# Editing an antibody Fv against a rice SKP1-like protein

A lysine on a strand of the SKP1-like protein from Oryza was the most distinctive residue of this site, offering both a charged tip and a hydrocarbon stem. Nonpolar strand residues and helical glutamates lay nearby. All structures and binding effects described here were computed, and none was tested by experiment.

Target: MEGEDAVVPEAVAADAEKAEEKESGSRMITLKSNEGKAFVVTEASARQSTTIGHMIDDDCTREAVPLPNVDSKTLEKVIEYFDEHANNKADTDDEKAALDKFDKDFIGELDGDKTFLFHVTMAANYLHAQGLLDLTTQCIADTIKGKTPEEIRTAFNIAYDLTEEDQEEIKEEDAWAF

Starting Fv: VH: QVQLQESGPGLVKPSETLSLTCTVSGFSLRRNLWHWVRQAPGKGLEWLGVIAYRGRTKYNTPFTSRLTISVDTSKNQFSLKLSSVTAADTAVYYCARAKLAPLAHWGQGTLVTVSS VL: EIVLTQSPDFQSVTPKEKVTITCRASQSVDLNIHWYQQKPDQSPKLLIKHTDELMSGIPSRFSGSGSGTDFTLTINSLEAEDAATYYCQQTLEIPHTFGQGTKLEIK

Backbone model:
Amino acid sequence: MEGEDAVVPEAVAADAEKAEEKESGSRMITLKSNEGKAFVVTEASARQSTTIGHMIDDDCTREAVPLPNVDSKTLEKVIEYFDEHANNKADTDDEKAALDKFDKDFIGELDGDKTFLFHVTMAANYLHAQGLLDLTTQCIADTIKGKTPEEIRTAFNIAYDLTEEDQEEIKEEDAWAF
Amino acid sequence: QVQLQESGPGLVKPSETLSLTCTVSGFSLRRNLWHWVRQAPGKGLEWLGVIAYRGRTKYNTPFTSRLTISVDTSKNQFSLKLSSVTAADTAVYYCARAKLAPLAHWGQGTLVTVSS
Amino acid sequence: EIVLTQSPDFQSVTPKEKVTITCRASQSVDLNIHWYQQKPDQSPKLLIKHTDELMSGIPSRFSGSGSGTDFTLTINSLEAEDAATYYCQQTLEIPHTFGQGTKLEIK
């Protein structure tokens, strides 16, 4: 960078490089749902997905990033989680408590709609969003624990309205939870 | 409940710098994206630019040389500076918050007149 | 840059009639058109996001449709309070451009 050495003092240049690294965590990434709906997020939020983080590192996000396996309703919910976890590092006790409260409220909303819970879980898996995947799979595991197959089918009755792929994923999770 | 309020001088002389601040209440700047939009009298809306909380910006192409958007997280404010103004920069300036994509929350707007 | 062209620029309308406003994009924007209402001396108000998703609190007489390059805002049974200027906006790519606006007035 020509301006680095000629225009900016070394100390200021180092601060500019650090600011650029922080700003790269704040770069804007456009994500596109399977319907074609676009959502702008920060790089820090997008990096909650390992898959999208690799695309950012490979400079493949200058145009909208298509997510063919995630519908817009699910993507909005996923981004809600990503934004909160990108902006709260949980460094203090107050921050940890706030993030814990967010996670409880977030999963409480999903626990009320099991079909949507599965859609968010599948999106977290597809996106390699480990934190979200862990949270949602724990909710599924808690729902199943101590229940008969009949009780599980009743709790997940809407699961039979899912695609065959979604139903197979549910069966795999049930197997490991038992 | 998110509230945005623009503030700054209502009159700016040609060739000087227009400077506005948006004060955000009810929501932290650490979330979402923060936009400036303007509207010349009797004209349509013109998107100016956007800033993320940690300072990354994108500007509309005609403004890349004159426009600076910045944040002050300690005051929960973000700001606009437009240099070398002319009468063509006379407009109502709005700050706005994007919830995911569209601009769901707008300030009341502030008229800035560029005149000798 | 994606240019949005609204039609008509101005329309004088009678209450209870159906009103349509169009927005044409210079290239495909998929479903990424949003509609705003602006009354005199007020800030714009988001009516519809992503082509057809009505925002909370917006009367059901408002609806949106379209895809790709051609989009429509429809007001079924116009009310006097709907006299305003309407803007479309695309958010597929930056800059997030607006249409030039359509002003509706009551006859």

Numbering runs sequentially along each chain. Binder residues carry VH or VL, and unprefixed residues belong to the target. At the start, VL surrounded that lysine, Lys37, while VH reached Met28, Phe39, Val40, Glu84 and Asn87. Each mutant was compared with its parent, the best design up to that point.

## 1. VL Glu53

Phenylalanine in place of VL Glu53 caused a large predicted loss. The glutamate had formed a salt bridge with Lys37, which an uncharged ring cannot do. The mutant could not be placed reliably on the target, and the parent was kept.

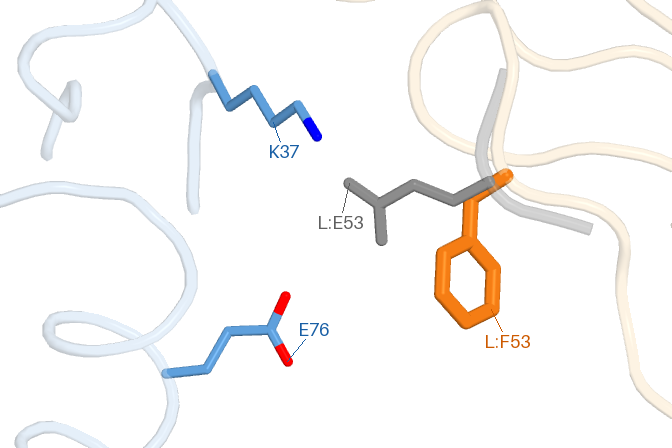
Phenylalanine (orange) in place of VL Glu53 (gray), with target Lys37 and Glu76 (blue). Here and below, any dashes link polar atoms that lie close in one sampled model; some don't hold up in repeat predictions, and the text doesn't count them.

## 2. VH Arg30 and VL Asn32

With leucine in place of both VH Arg30 and VL Asn32, the modelled interface deteriorated sharply. The arginine had hydrogen-bonded to Asn87, and the asparagine to the backbone of Gly36 and Ala38. Leucine side chains cannot make such bonds, and no dependable binding geometry emerged. Either edit could have been responsible, and both were dropped.

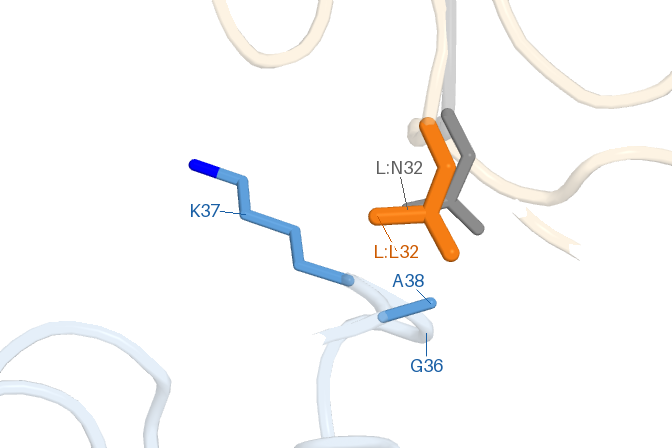
Leucine in place of VL Asn32, overlaid on the parent's pose, with target Gly36, Lys37 and Ala38.

## 3. VL Asn32

Glutamine in place of VL Asn32 gave far lower predicted affinity. Besides bonding to the backbone, the asparagine had rested against Lys37 and Ala38, whereas the mutant's placement was uncertain. Glutamine keeps the amide but adds a methylene, so reach probably mattered. Asparagine stayed.

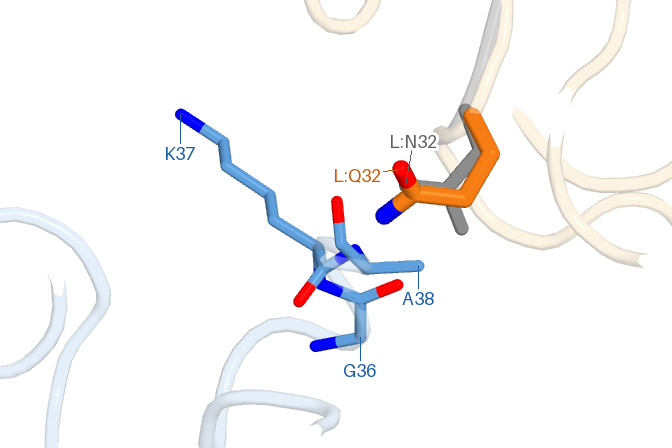
Glutamine in place of VL Asn32, overlaid on the parent's pose, with target Gly36, Lys37 and Ala38.

## 4. VH Ala101

Methionine in place of VH Ala101 left predicted affinity about the same. Alanine had grazed Ala38, and methionine added only faint contact with Phe39 and Val40. Meanwhile, VH Leu100 lost its backbone hydrogen bond to Val40. These changes may have cancelled out, and the edit was not kept.

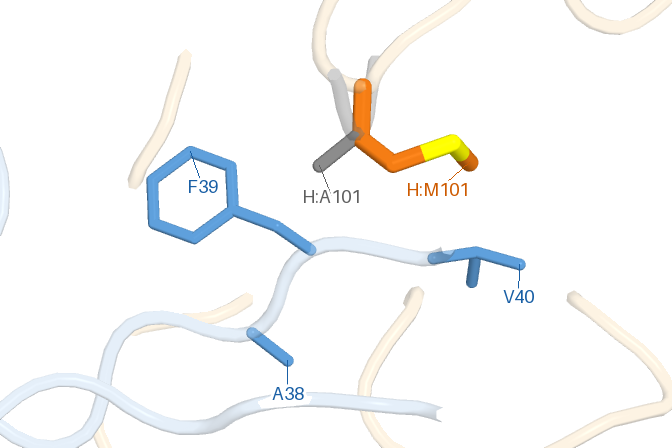
Methionine in place of VH Ala101, with target Ala38, Phe39 and Val40.

## 5. VL Glu53

Lysine in place of VL Glu53 brought a large predicted loss. It replaced the salt-bridge partner of Lys37 with a like charge, and no reliable complex resulted. Together with the phenylalanine mutant, this suggested that the position needed its negative charge. Glutamate was retained.

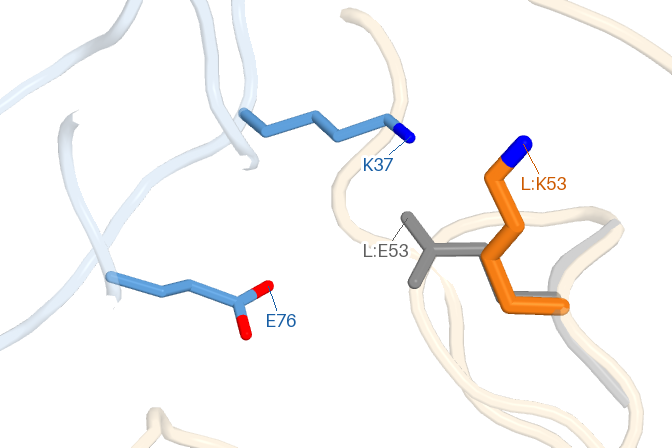
Lysine in place of VL Glu53, overlaid on the parent's pose, with target Lys37 and Glu76.

## 6. VL Lys49

With histidine in place of VL Lys49, the modelled interface deteriorated. This framework lysine had brushed Glu76, while histidine made no consistent target contact. The shorter, mostly neutral side chain may have given up an electrostatic attraction. The parent stood.

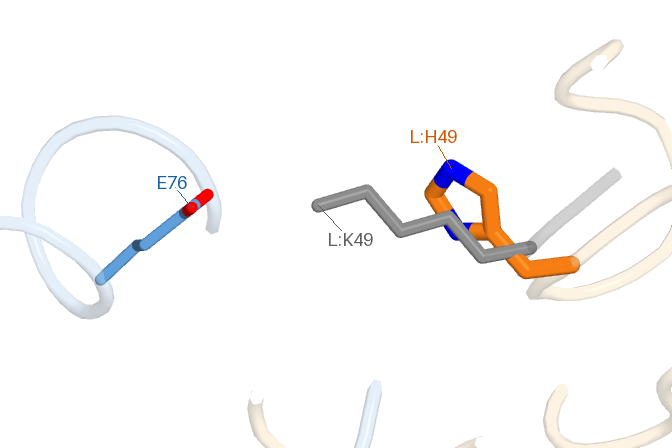
Histidine in place of VL Lys49, with target Glu76.

## 7. VH Lys58

Asparagine in place of VH Lys58 produced a predicted gain. Both side chains at this CDR-H2 position only skimmed Met28, so the contacts did not explain the difference. The mutant became the parent.

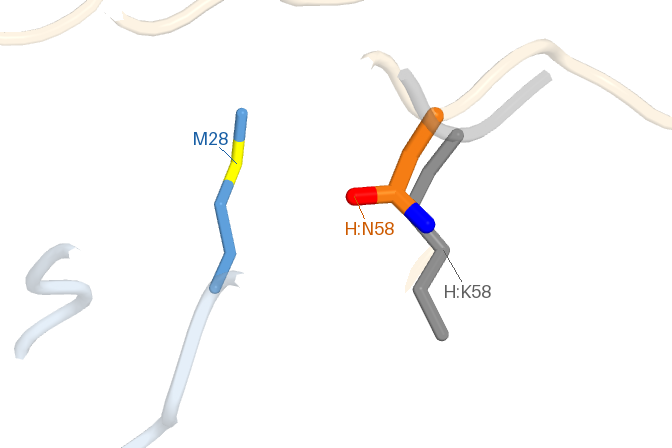
Asparagine in place of VH Lys58, with target Met28.

## 8. VH Tyr53 and VL His50

Threonine in place of VH Tyr53, with aspartate in place of VL His50, made predicted affinity much lower. The tyrosine had only grazed Asn87, but the histidine had lain against Lys37 and Phe39 and hydrogen-bonded to the Ala38 backbone. The mutant found no convincing placement. Aspartate may have been too small to replace that ring, although the edits were not separated. Neither was kept.

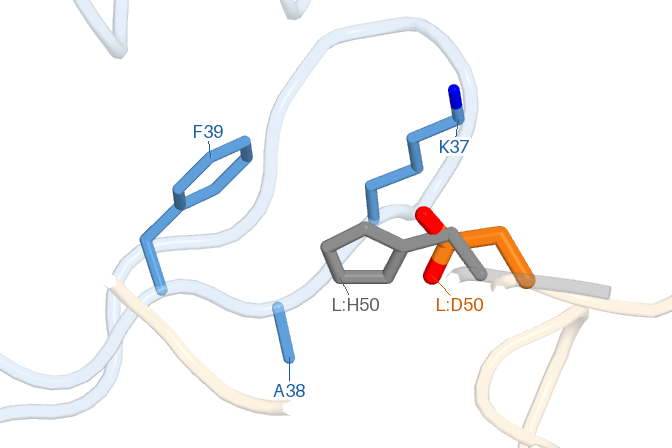
Aspartate in place of VL His50, with target Lys37, Ala38 and Phe39.

## 9. VL Leu92 and VL His96

Histidine in place of VL Leu92 and tyrosine in place of VL His96 led to a large predicted loss. In CDR-L3, the leucine had lightly touched Thr30, Lys32, Ala38 and Ala64, and the original histidine had brushed Val40. Such faint contacts did not explain why the mutant lacked a reliable pose. Both edits were discarded.

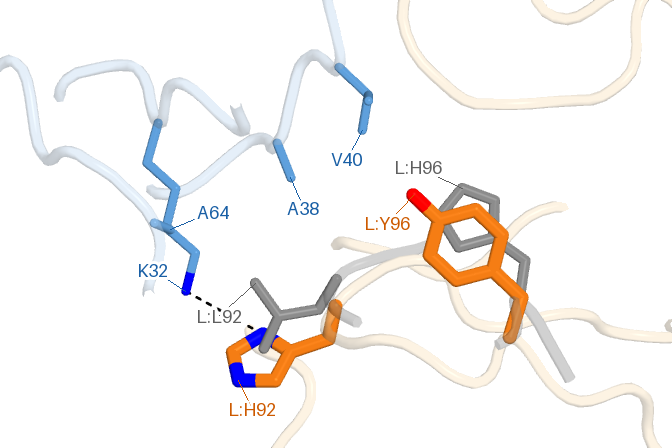
Histidine in place of VL Leu92 and tyrosine in place of VL His96, with target Lys32, Ala38, Val40 and Ala64.

## 10. VH Arg54 and VL Leu31

With leucine in place of VH Arg54 and phenylalanine in place of VL Leu31, predicted affinity was lower. The VH edit removed a positive charge near Lys89 and added packing against Asn87. However, VL Leu31 had packed against Glu35 and Lys37, whereas phenylalanine merely skimmed Glu35 and Gly36. VL Asp30 also lost its packing against Gly36, and VL His50 its bond to the Ala38 backbone. The VL losses plausibly outweighed any VH benefit, and the parent remained.

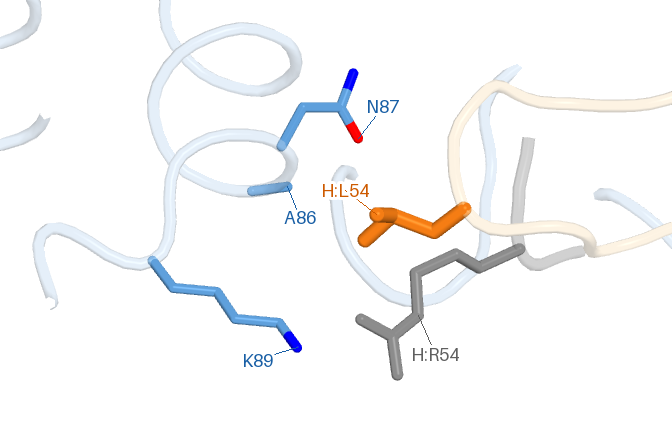
Leucine in place of VH Arg54, with target Ala86, Asn87 and Lys89.

## 11. VH Asn58 and VH Leu100

Threonine in place of VH Asn58 and phenylalanine in place of VH Leu100 improved the modelled interface. Threonine remained peripheral, brushing Arg27 as well as Met28. In CDR-H3, phenylalanine preserved leucine's packing against Phe39, Glu76 and Ile79 and its backbone bond to Val40. The ring may have covered this largely nonpolar patch more fully, but neither edit was tested alone. Both were carried forward.

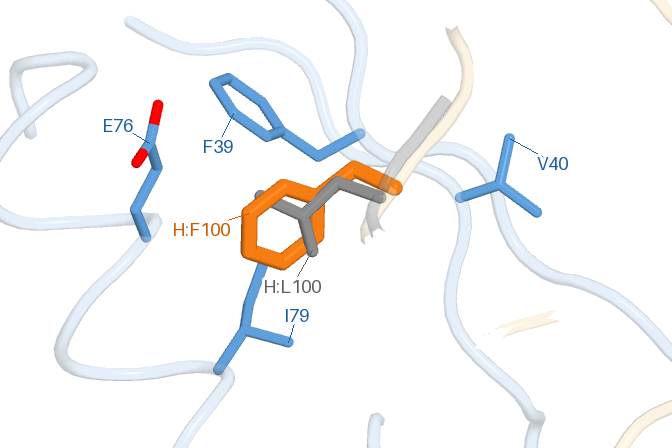
Phenylalanine in place of VH Leu100, with target Phe39, Val40, Glu76 and Ile79.

## 12. VH Arg56 and VL Ile94

Valine in place of VH Arg56, together with phenylalanine in place of VL Ile94, yielded a predicted gain. Where the parent's arginine had scarcely reached Met28, valine settled against Ser26, Arg27, Met28 and Thr42. Phenylalanine kept isoleucine's contact with Met28 and extended to Val40. The pair probably buried the surface around Met28 better, and this mutant became the parent.

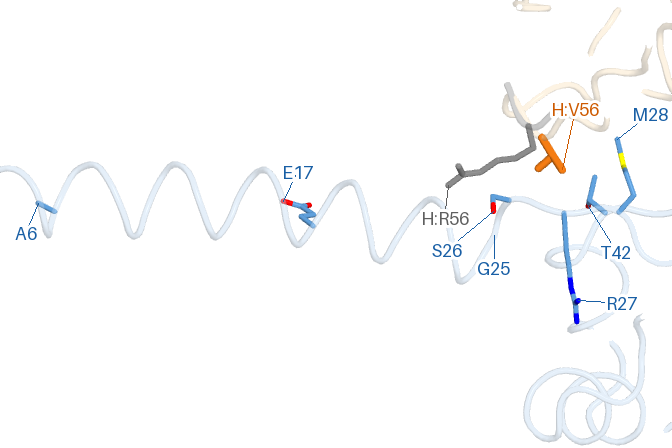
Valine in place of VH Arg56, with target Ser26, Arg27, Met28 and Thr42.

## 13. VH Arg30 and VH Ala101

Serine in place of VH Arg30 and proline in place of VH Ala101 left predicted affinity essentially unchanged. Serine kept the backbone hydrogen bond to Asn87 but gave up arginine's salt bridge with Glu84. Proline packed against Val40, whereas alanine had only grazed Ala38, yet VH Phe100 lost its backbone bond to Val40. New packing may have offset the lost polar contacts. Neither edit was adopted.

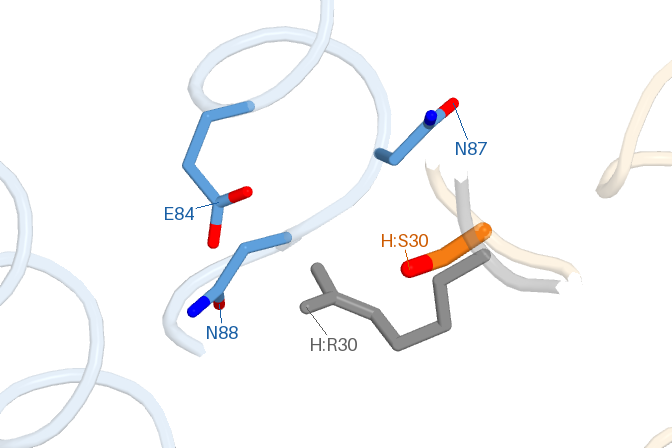
Serine in place of VH Arg30, with target Glu84, Asn87 and Asn88.

## 14. VL Asn32 and VL His50

With glutamate in place of VL Asn32 and arginine in place of VL His50, the modelled interface deteriorated greatly. Glutamate kept the contacts with Lys37 and Ala38 but lost the bond to the Gly36 backbone. Arginine stayed against Lys37, adding contact with Phe39 and a bond to the Ala38 backbone.

Elsewhere, VH Arg54 gained packing against Asn87, but VH Arg30 lost its bond to that residue, VH Val56 its packing against Thr42, and VL Asp30 its packing against Gly36. Such scattered changes suggested that the pair had shifted the whole Fv. The parent was kept.

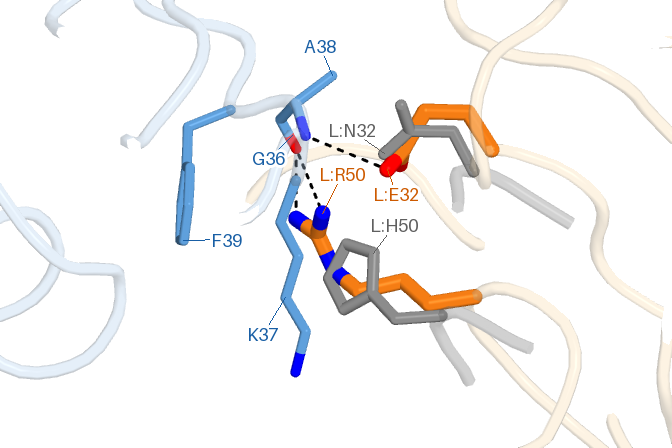
Glutamate in place of VL Asn32 and arginine in place of VL His50, with target Gly36, Lys37, Ala38 and Phe39.

## The final design and what the target favored

Mutant 12 was the best overall, with far higher predicted affinity than the start. It carried VH Val56, VH Thr58, VH Phe100 and VL Phe94.

Final Fv: VH: QVQLQESGPGLVKPSETLSLTCTVSGFSLRRNLWHWVRQAPGKGLEWLGVIAYRGVTTYNTPFTSRLTISVDTSKNQFSLKLSSVTAADTAVYYCARAKFAPLAHWGQGTLVTVSS VL: EIVLTQSPDFQSVTPKEKVTITCRASQSVDLNIHWYQQKPDQSPKLLIKHTDELMSGIPSRFSGSGSGTDFTLTINSLEAEDAATYYCQQTLEFPHTFGQGTKLEIK

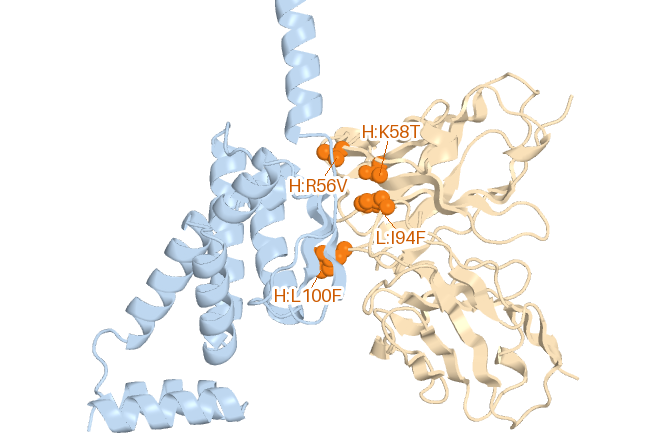
The final complex, with the target pale blue, the binder pale orange and side chains that differ from the start as orange spheres.

Around Lys37, the predictions favored precise polar partners: an acid at VL position 53 and a short amide at VL position 32 for the Gly36 and Ala38 backbone. VL Leu31 and VL His50 packed against the lysine, while salt bridges joined VL Asp30 to Lys32, and VH Arg30 and VH Arg31 to Glu84.

On the nonpolar surfaces, the predictions favored aromatic rings at VH position 100, against Phe39 and Ile79, and at VL position 94, against Met28 and Val40. They also favored compact, uncharged residues at VH positions 56 and 58. Most of this evidence came from paired edits.

The predictions argued against removing or reversing the charge of VL Glu53, lengthening VL Asn32, or putting histidine in place of VL Lys49. Pairs that altered VL Leu31, VL His50, or VL Leu92 with VL His96 also fared poorly, even in cases where new contacts formed.